Engineer: Which surface does this nanobody cover on the YbaB/EbfC family nucleoid-associated protein from Solihabitans fulvus?

The target sequence: MKTSFLLDDIGRGGGAVEPDVSASEQLVSQWEQELNRNAARYQEMSDRVQQLSVTETSRDGLVRITVGANGIPTDIAIAEPARERPMSDLSRQIMTCLRRAQARIPELLQQTMTETLT

The starting nanobody: QVQLQESGGGLVQAGGSLRLSCAASERIDGRYYVGWFRQGPGKEREFAAAIDWFDGKTYYADSVKGRFTISRDNDKNTVYLQMNSLKPDDTAVYYCAAGEPAYTNSYPRARYYDYWGQGTQVTVSS

Computed backbone of the complex, before any changes:
């Protein structure tokens, strides 16, 4: 796809000389191709980031928290045996798992960027 | 600390079936994924299947989906890999592994598994 191009970018301007329309169309086409390649790379990275989640499970295996890339919890799972534990312990485990999951997000984002760009 | 021991490997003709077992020396709890990785001749180790001990959800590599079934027996602390419709390309050393993968799509990555068995050979003849 070709679009018009301003001749001032290529330094081709003369009052009496008609601009080289073919060179301008080639430069615009090259810019369009570069923009398309960059957009594809960013779209792939954006798709992978949107699919990111971190899941942390408590050490006793009874509480599992999942957060998305923005740190917002998307799932809280509690295994049935947890009902035999004090509610204060359960609350503490939930908050501990949440904080640990959120703390892993920067590393996960870095790993995802590295894997997507390589 | 956790020791994993595979068994059930062997020689089988194409189209046949085998069931691998992986016994853990300690009780597996909901923190763990337990999985099977395999390494064919001249190839890198690759993911085959895993089970999430928290909820029992199973995961499979595309190359084995529909043919392999991972399962567990909590009382025996054992994981099984039922391999059906075997192909010569399935020839490999199969490793049992346990770990705590916590990231999106991290369950197929060997680096997140801390405990590994010694492997059991599966050979599928044509």
């Amino acid at each position: 796809m070709k679009t018009s191009f301003l001749l001032d970018d290529i330094g081709r301007g003369g009052g009496a000389v008609e601009p080289d329309v073919s060179a301008s169309e080639q430069l615009v086409s090259q810019w369009e191709q570069e923009l398309n390649r960059n957009a594809a790379r960013y779209q792939e990275m954006s798709d992978r980031v949107q699919q990111l989640s971190v899941t942390e499970t408590s050490r006793d295996g009874l509480v599992r928290i999942t957060v998305g890339a923005n740190g917002i919890p998307t799932d809280i799972a509690i295994a049935e045996p947890a009902r035999e534990r004090p509610m204060s312990d359960l609350s503490r485990q939930i908050m501990t798992c949440l904080r640990r999951a959120q703390a892993r997000i920067p590393e996960l984002l870095q790993q995802t960027m590295t894997e997507t760009l390589t | 600390q956790v020791q994993l021991q595979e068994s059930g490997g062997g020689l089988v003709q194409a189209g046949g079936s085998l069931r691998l077992s992986c016994a853990a020396s300690e009780r597996i709890d909901g923190r763990y994924y337990v999985g099977w990785f395999r390494q064919g001749p001249g190839k890198e180790r690759e993911f085959a299947a895993a089970i999430d001990w928290f909820d029992g959800k199973t995961y499979y590599a595309d190359s084995v989906k529909g043919r392999f079934t991972i399962s567990r027996d909590n009382d025996k602390n054992t994981v099984y890999l039922q391999m059906n419709s075997l192909k010569p390309d399935d020839t490999a050393v199969y490793y049992c592994a346990a770990g705590e993968p916590a990231y999106t799509n991290s369950y197929p990555r060997a680096r997140y598994y801390d405990y590994w068995g010694q492997g059991t050979q599966v050979t599928v003849s044509s």

Analyst: It covers a pair of strands, the loop between them and a neighbouring helix. All structures and binding effects here come from computation rather than measurement. Numbering runs sequentially along each chain, with no antibody scheme.

Engineer: Could R31E give the binder a tighter hold on the target?

Analyst: No, a far looser hold is predicted. In CDR1, R31 lies against target T57, S58 and R59 and hydrogen-bonds to the R59 backbone. Glutamate removes a like-charge pairing with R59, but the mutant cannot be placed reliably. Its side chain cannot donate that hydrogen bond, which may matter more.

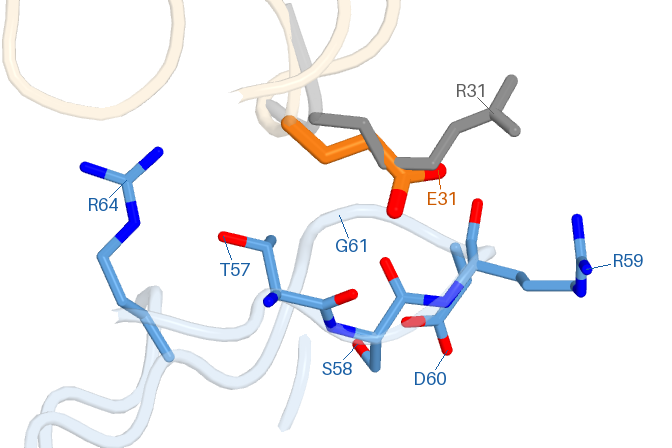
R31E is overlaid on the earlier pose, with the old side chain gray, the new one orange, and target residues T57 through G61 and R64 blue. In every panel, a dashed line is a polar contact in that particular model; only those that persist from model to model count as bonds in the text.

Engineer: What does D52N do to affinity?

Analyst: It sharply reduces predicted affinity. D52 in CDR2 forms a salt bridge with target R64. Asparagine is similar in size but neutral, and no dependable binding arrangement emerges, so the charge probably matters.

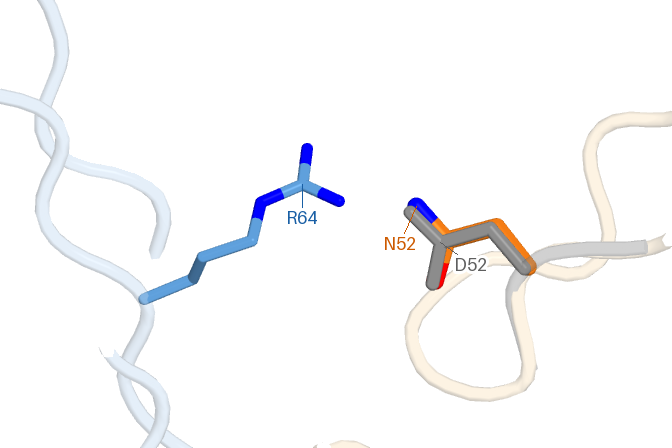
D52N is shown beside target R64.

Engineer: Is binding preserved in the mutant with D29E, A102W and T104N?

Analyst: Preserved and greatly improved, by prediction, so this becomes the working design. In CDR3, W102 keeps the backbone hydrogen bond to target T55 and adds packing against target V54, R104, E107 and L108, plausibly covering surface that alanine leaves bare. Binder N104 retains the bonds to the target's S53 backbone, trades a bond to that serine's side chain for one to the Q51 backbone, and rests against L52.

Binder E29 only grazes the target loop. Meanwhile, binder G30 loses its bond to target R64, and R31 its packing with target S58. This mutant alone cannot apportion the credit.

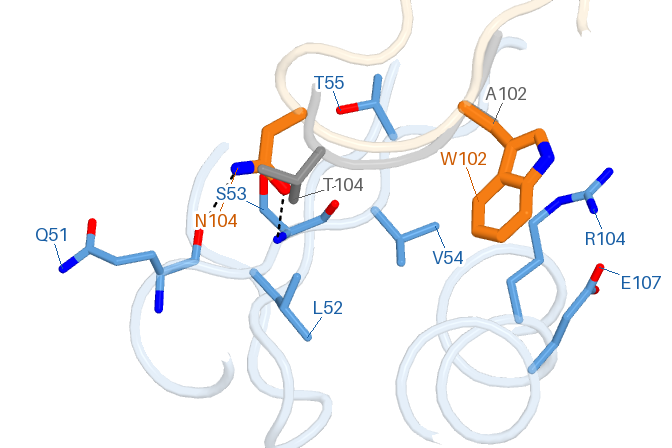
A102W and T104N are shown with target Q51 through T55, R104 and E107.

Engineer: With E29W, R111L and Y112T, would the binder hold on more firmly?

Analyst: No, much less firmly in the prediction. E29 brushes target R59 and D60, while binder R111 and Y112 sit by target Q111, the tyrosine hydrogen-bonding to it. None of the replacements finds a lasting contact. R31 also loses its bond to target R59, and W102 its packing with target V54, so the damage may be distributed.

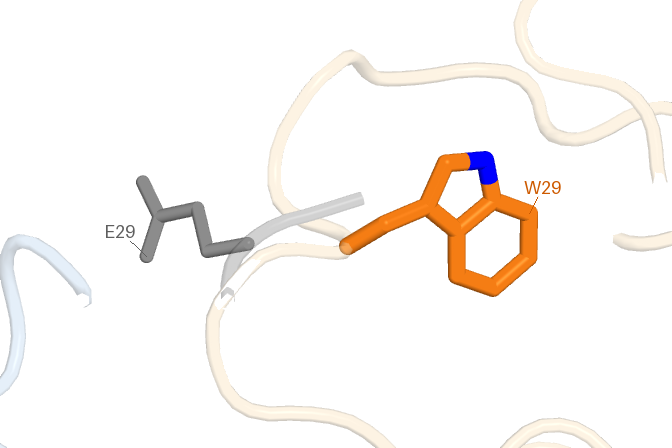
E29W is shown with the old binder overlaid on the new pose and no target residue near enough to draw.

Engineer: Pick the word for binding with R109G: stronger or weaker?

Analyst: Stronger, as computed, and the mutation joins the working design. Binder R109 forms a salt bridge with target E115, whereas glycine makes no persistent contact. The contacts don't explain this gain.

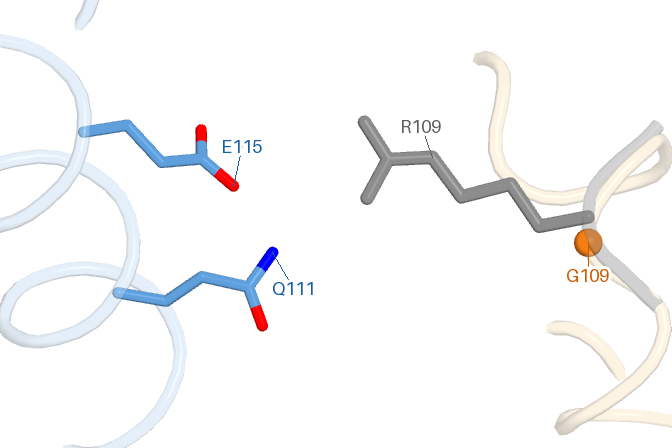
R109G is shown with target Q111 and E115.

Engineer: Would you keep the R31M mutant or drop it?

Analyst: Drop it; predicted binding suffers badly. Arginine lies along target T57 and R59 and bonds to the R59 backbone, while the methionine mutant has no trustworthy placement. As with glutamate, a flexible side chain without arginine's hydrogen-bonding tip seems insufficient.

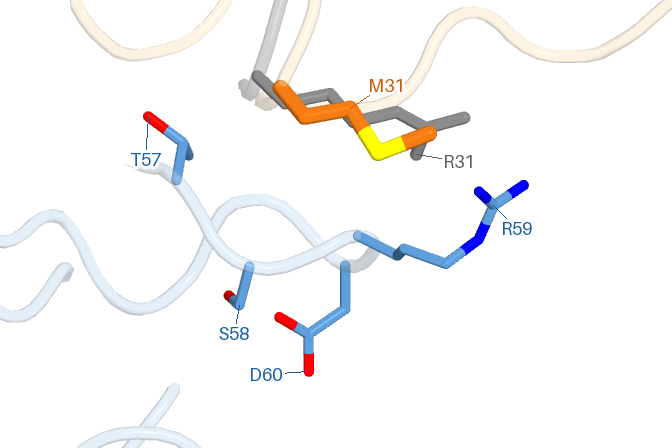
R31M is shown with target T57, S58, R59 and D60.

Engineer: Could G30L, F54L and N104D together tighten the hold?

Analyst: No, the modelled hold is far looser. Binder G30 skims target T57, G61 and R64; F54 nestles among target T57, G61, L62, V63, R64 and A77; and N104 bonds to the target backbone. The mutant's position is too uncertain to assign new contacts. Crowding at 30, loss of the ring at 54 or loss of a hydrogen-bond donor at 104 could each contribute.

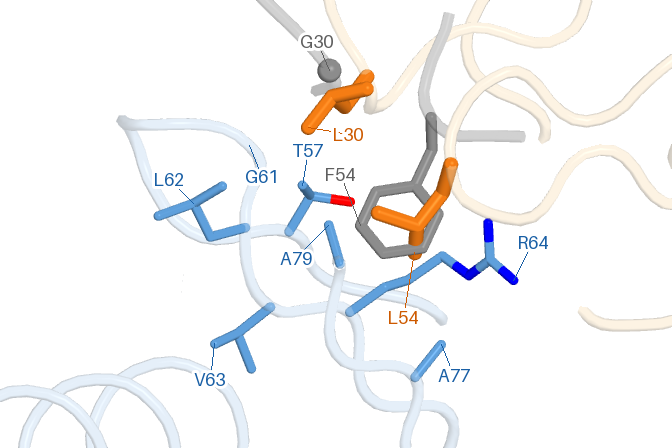
F54L and G30L are shown with target T57, G61 through R64, A77 and A79.

Engineer: What does G30Y alone do to affinity?

Analyst: It reduces the expected affinity. Tyrosine turns a glancing contact with target G61 into packing, but R31 loses its bond to the target's R59 backbone and F54 its contact with target L62. The added bulk may displace its neighbours.

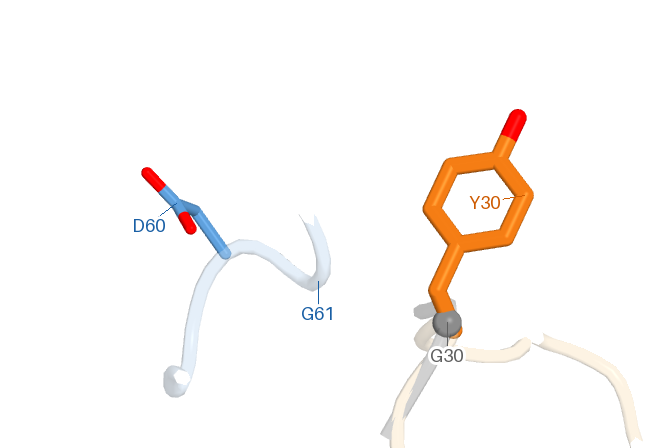
G30Y is shown with target D60 and G61.

Engineer: Is binding preserved with Y103W?

Analyst: Preserved and improved in the prediction, so the working design takes it on. Binder Y103 at this stage leans on target L108 and hydrogen-bonds to Q111. Tryptophan gives up that bond but reaches both target L52 and L108. Its broader ring probably suits these nonpolar leucines better.

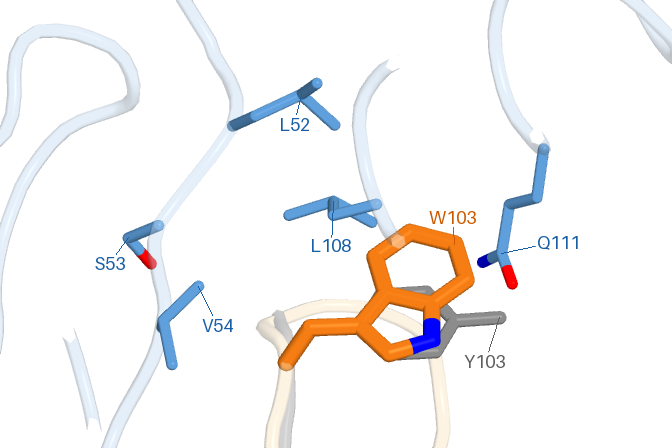
Y103W is shown with target L52, S53, V54, L108 and Q111.

Engineer: Would F54Q make the binder hold on more firmly?

Analyst: No, it is predicted to hold far less firmly. The phenyl ring fits against target T57, G61, V63, R64 and A77, and with glutamine the complex has no well-defined arrangement. A flexible polar side chain is probably a poor substitute for that flat, nonpolar surface.

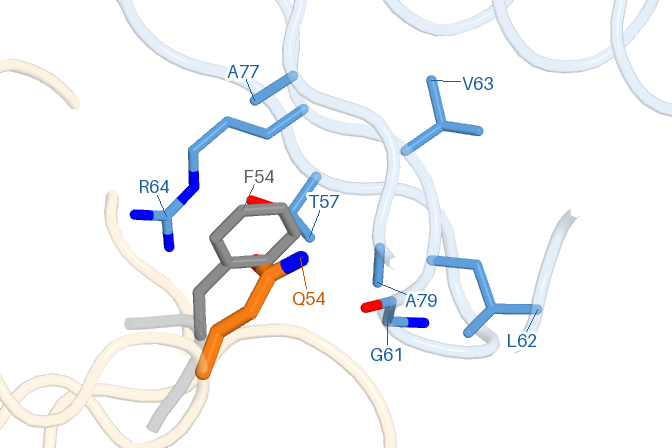
F54Q is overlaid on the earlier pose with target T57, G61 through R64, A77 and A79.

Engineer: And F54Y: stronger or weaker?

Analyst: Much weaker, by prediction. Tyrosine retains the ring that fills this patch, yet the mutant cannot be positioned with confidence. Its hydroxyl may lack room or a hydrogen-bond partner, so being aromatic appears not to be enough.

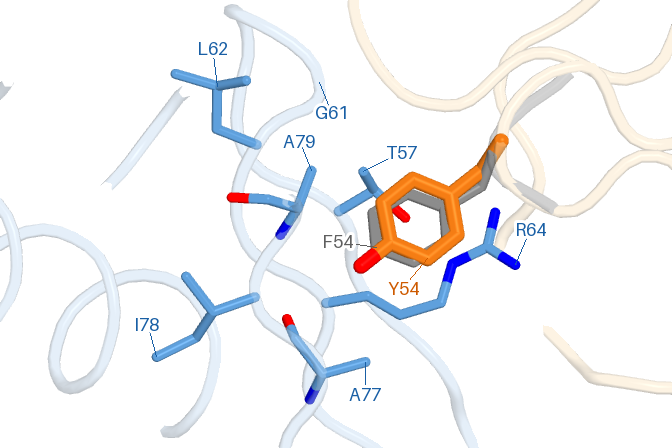
F54Y is overlaid on the earlier pose with target T57, G61, L62, R64 and A77 through A79.

Engineer: Would you keep Y112L or drop it?

Analyst: Either way; computed binding hardly shifts, and the working design retains Y112. The tyrosine now only brushes target Q111, and leucine makes no sustained contact. Binder W103 loses its packing with target L52, at no evident net cost.

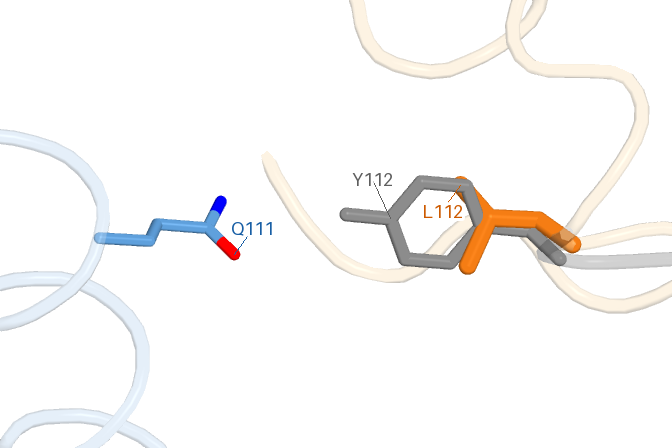
Y112L is shown beside target Q111.

Engineer: Could the reversion N104T give a tighter hold?

Analyst: No, the predicted hold is looser. Both side chains touch target L52, and both residues bond to the S53 backbone. Threonine regains the bond to the S53 side chain but loses the one to the target's Q51 backbone. This isolates a benefit of asparagine, probably from its longer reach.

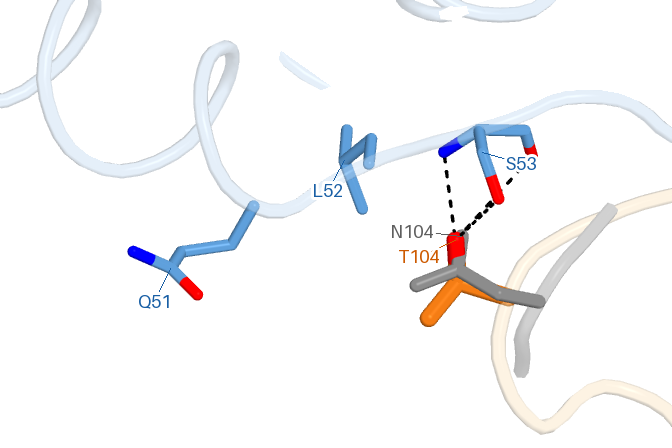
N104T is shown with target Q51, L52 and S53.

Engineer: What do R31L, D52E and N104L together do to affinity?

Analyst: They greatly reduce predicted affinity, leaving no reliable bound structure. Leucines cannot reproduce the side-chain hydrogen bonds from binder R31 and N104 to the target backbone. Glutamate keeps the charge that pairs D52 with target R64 but is longer, and its own effect cannot be separated here.

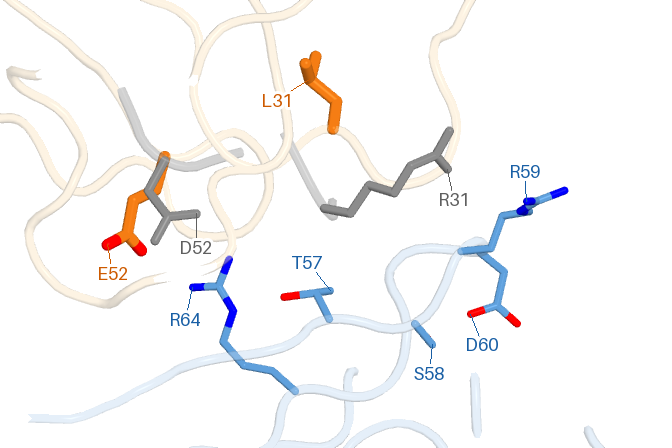
R31L and D52E are overlaid on the earlier pose with target T57 through D60 and R64.

Engineer: Is binding preserved with R31L, D52V and D55T?

Analyst: No, modelled binding falls steeply, and the mutant's placement is uncertain. It lacks the groups that bond to the target's R59 backbone and form the salt bridge with R64. Binder D55 only grazes target R64, so the other mutations are likelier causes, though none is isolated.

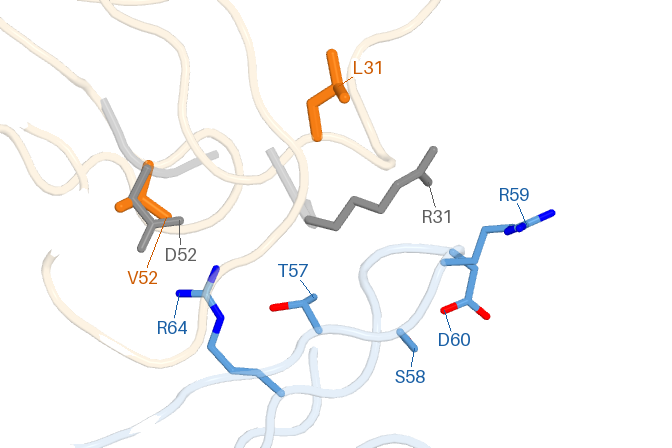
R31L and D52V are overlaid on the earlier pose with target T57 through D60 and R64.

Engineer: Which design comes out best overall?

Analyst: The working design carrying D29E, A102W, Y103W, T104N and R109G. It is predicted to bind far better than the start, with a confidently modelled interface.

Its sequence: QVQLQESGGGLVQAGGSLRLSCAASERIEGRYYVGWFRQGPGKEREFAAAIDWFDGKTYYADSVKGRFTISRDNDKNTVYLQMNSLKPDDTAVYYCAAGEPWWNNSYPGARYYDYWGQGTQVTVSS

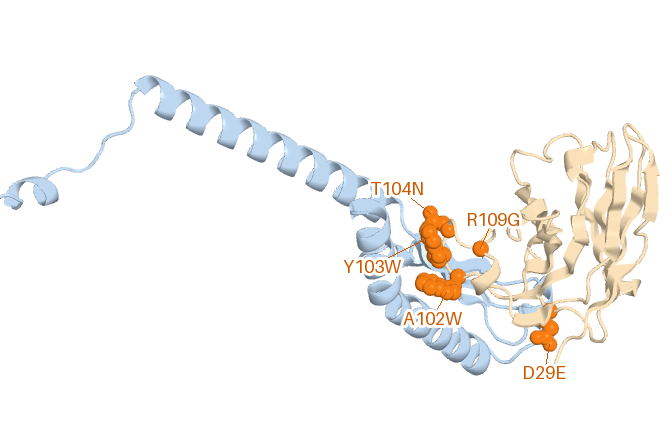
The whole final complex shows the target in pale blue and the binder in pale orange, with side chains that differ from the start as orange spheres.

Engineer: So what does this target want from a binder?

Analyst: Around the target's loop and strands, the predictions favor arginine at binder position 31 to bond to the R59 backbone, aspartate at 52 to pair with target R64, and phenylalanine at 54 against the patch around target V63 and A77.

In CDR3, they favor backbone pairing with target S53 and T55, tryptophan at 103 against target L52 and L108, and asparagine at 104 to reach the Q51 backbone. Tryptophan at 102 spans the target's strand and helix, although its contribution is never isolated. Glycine is preferred to arginine at binder position 109 for unclear reasons, and 112 tolerates leucine.

They argue against bulk at binder position 30, replacing R31, neutralizing D52 and putting polar groups at 54.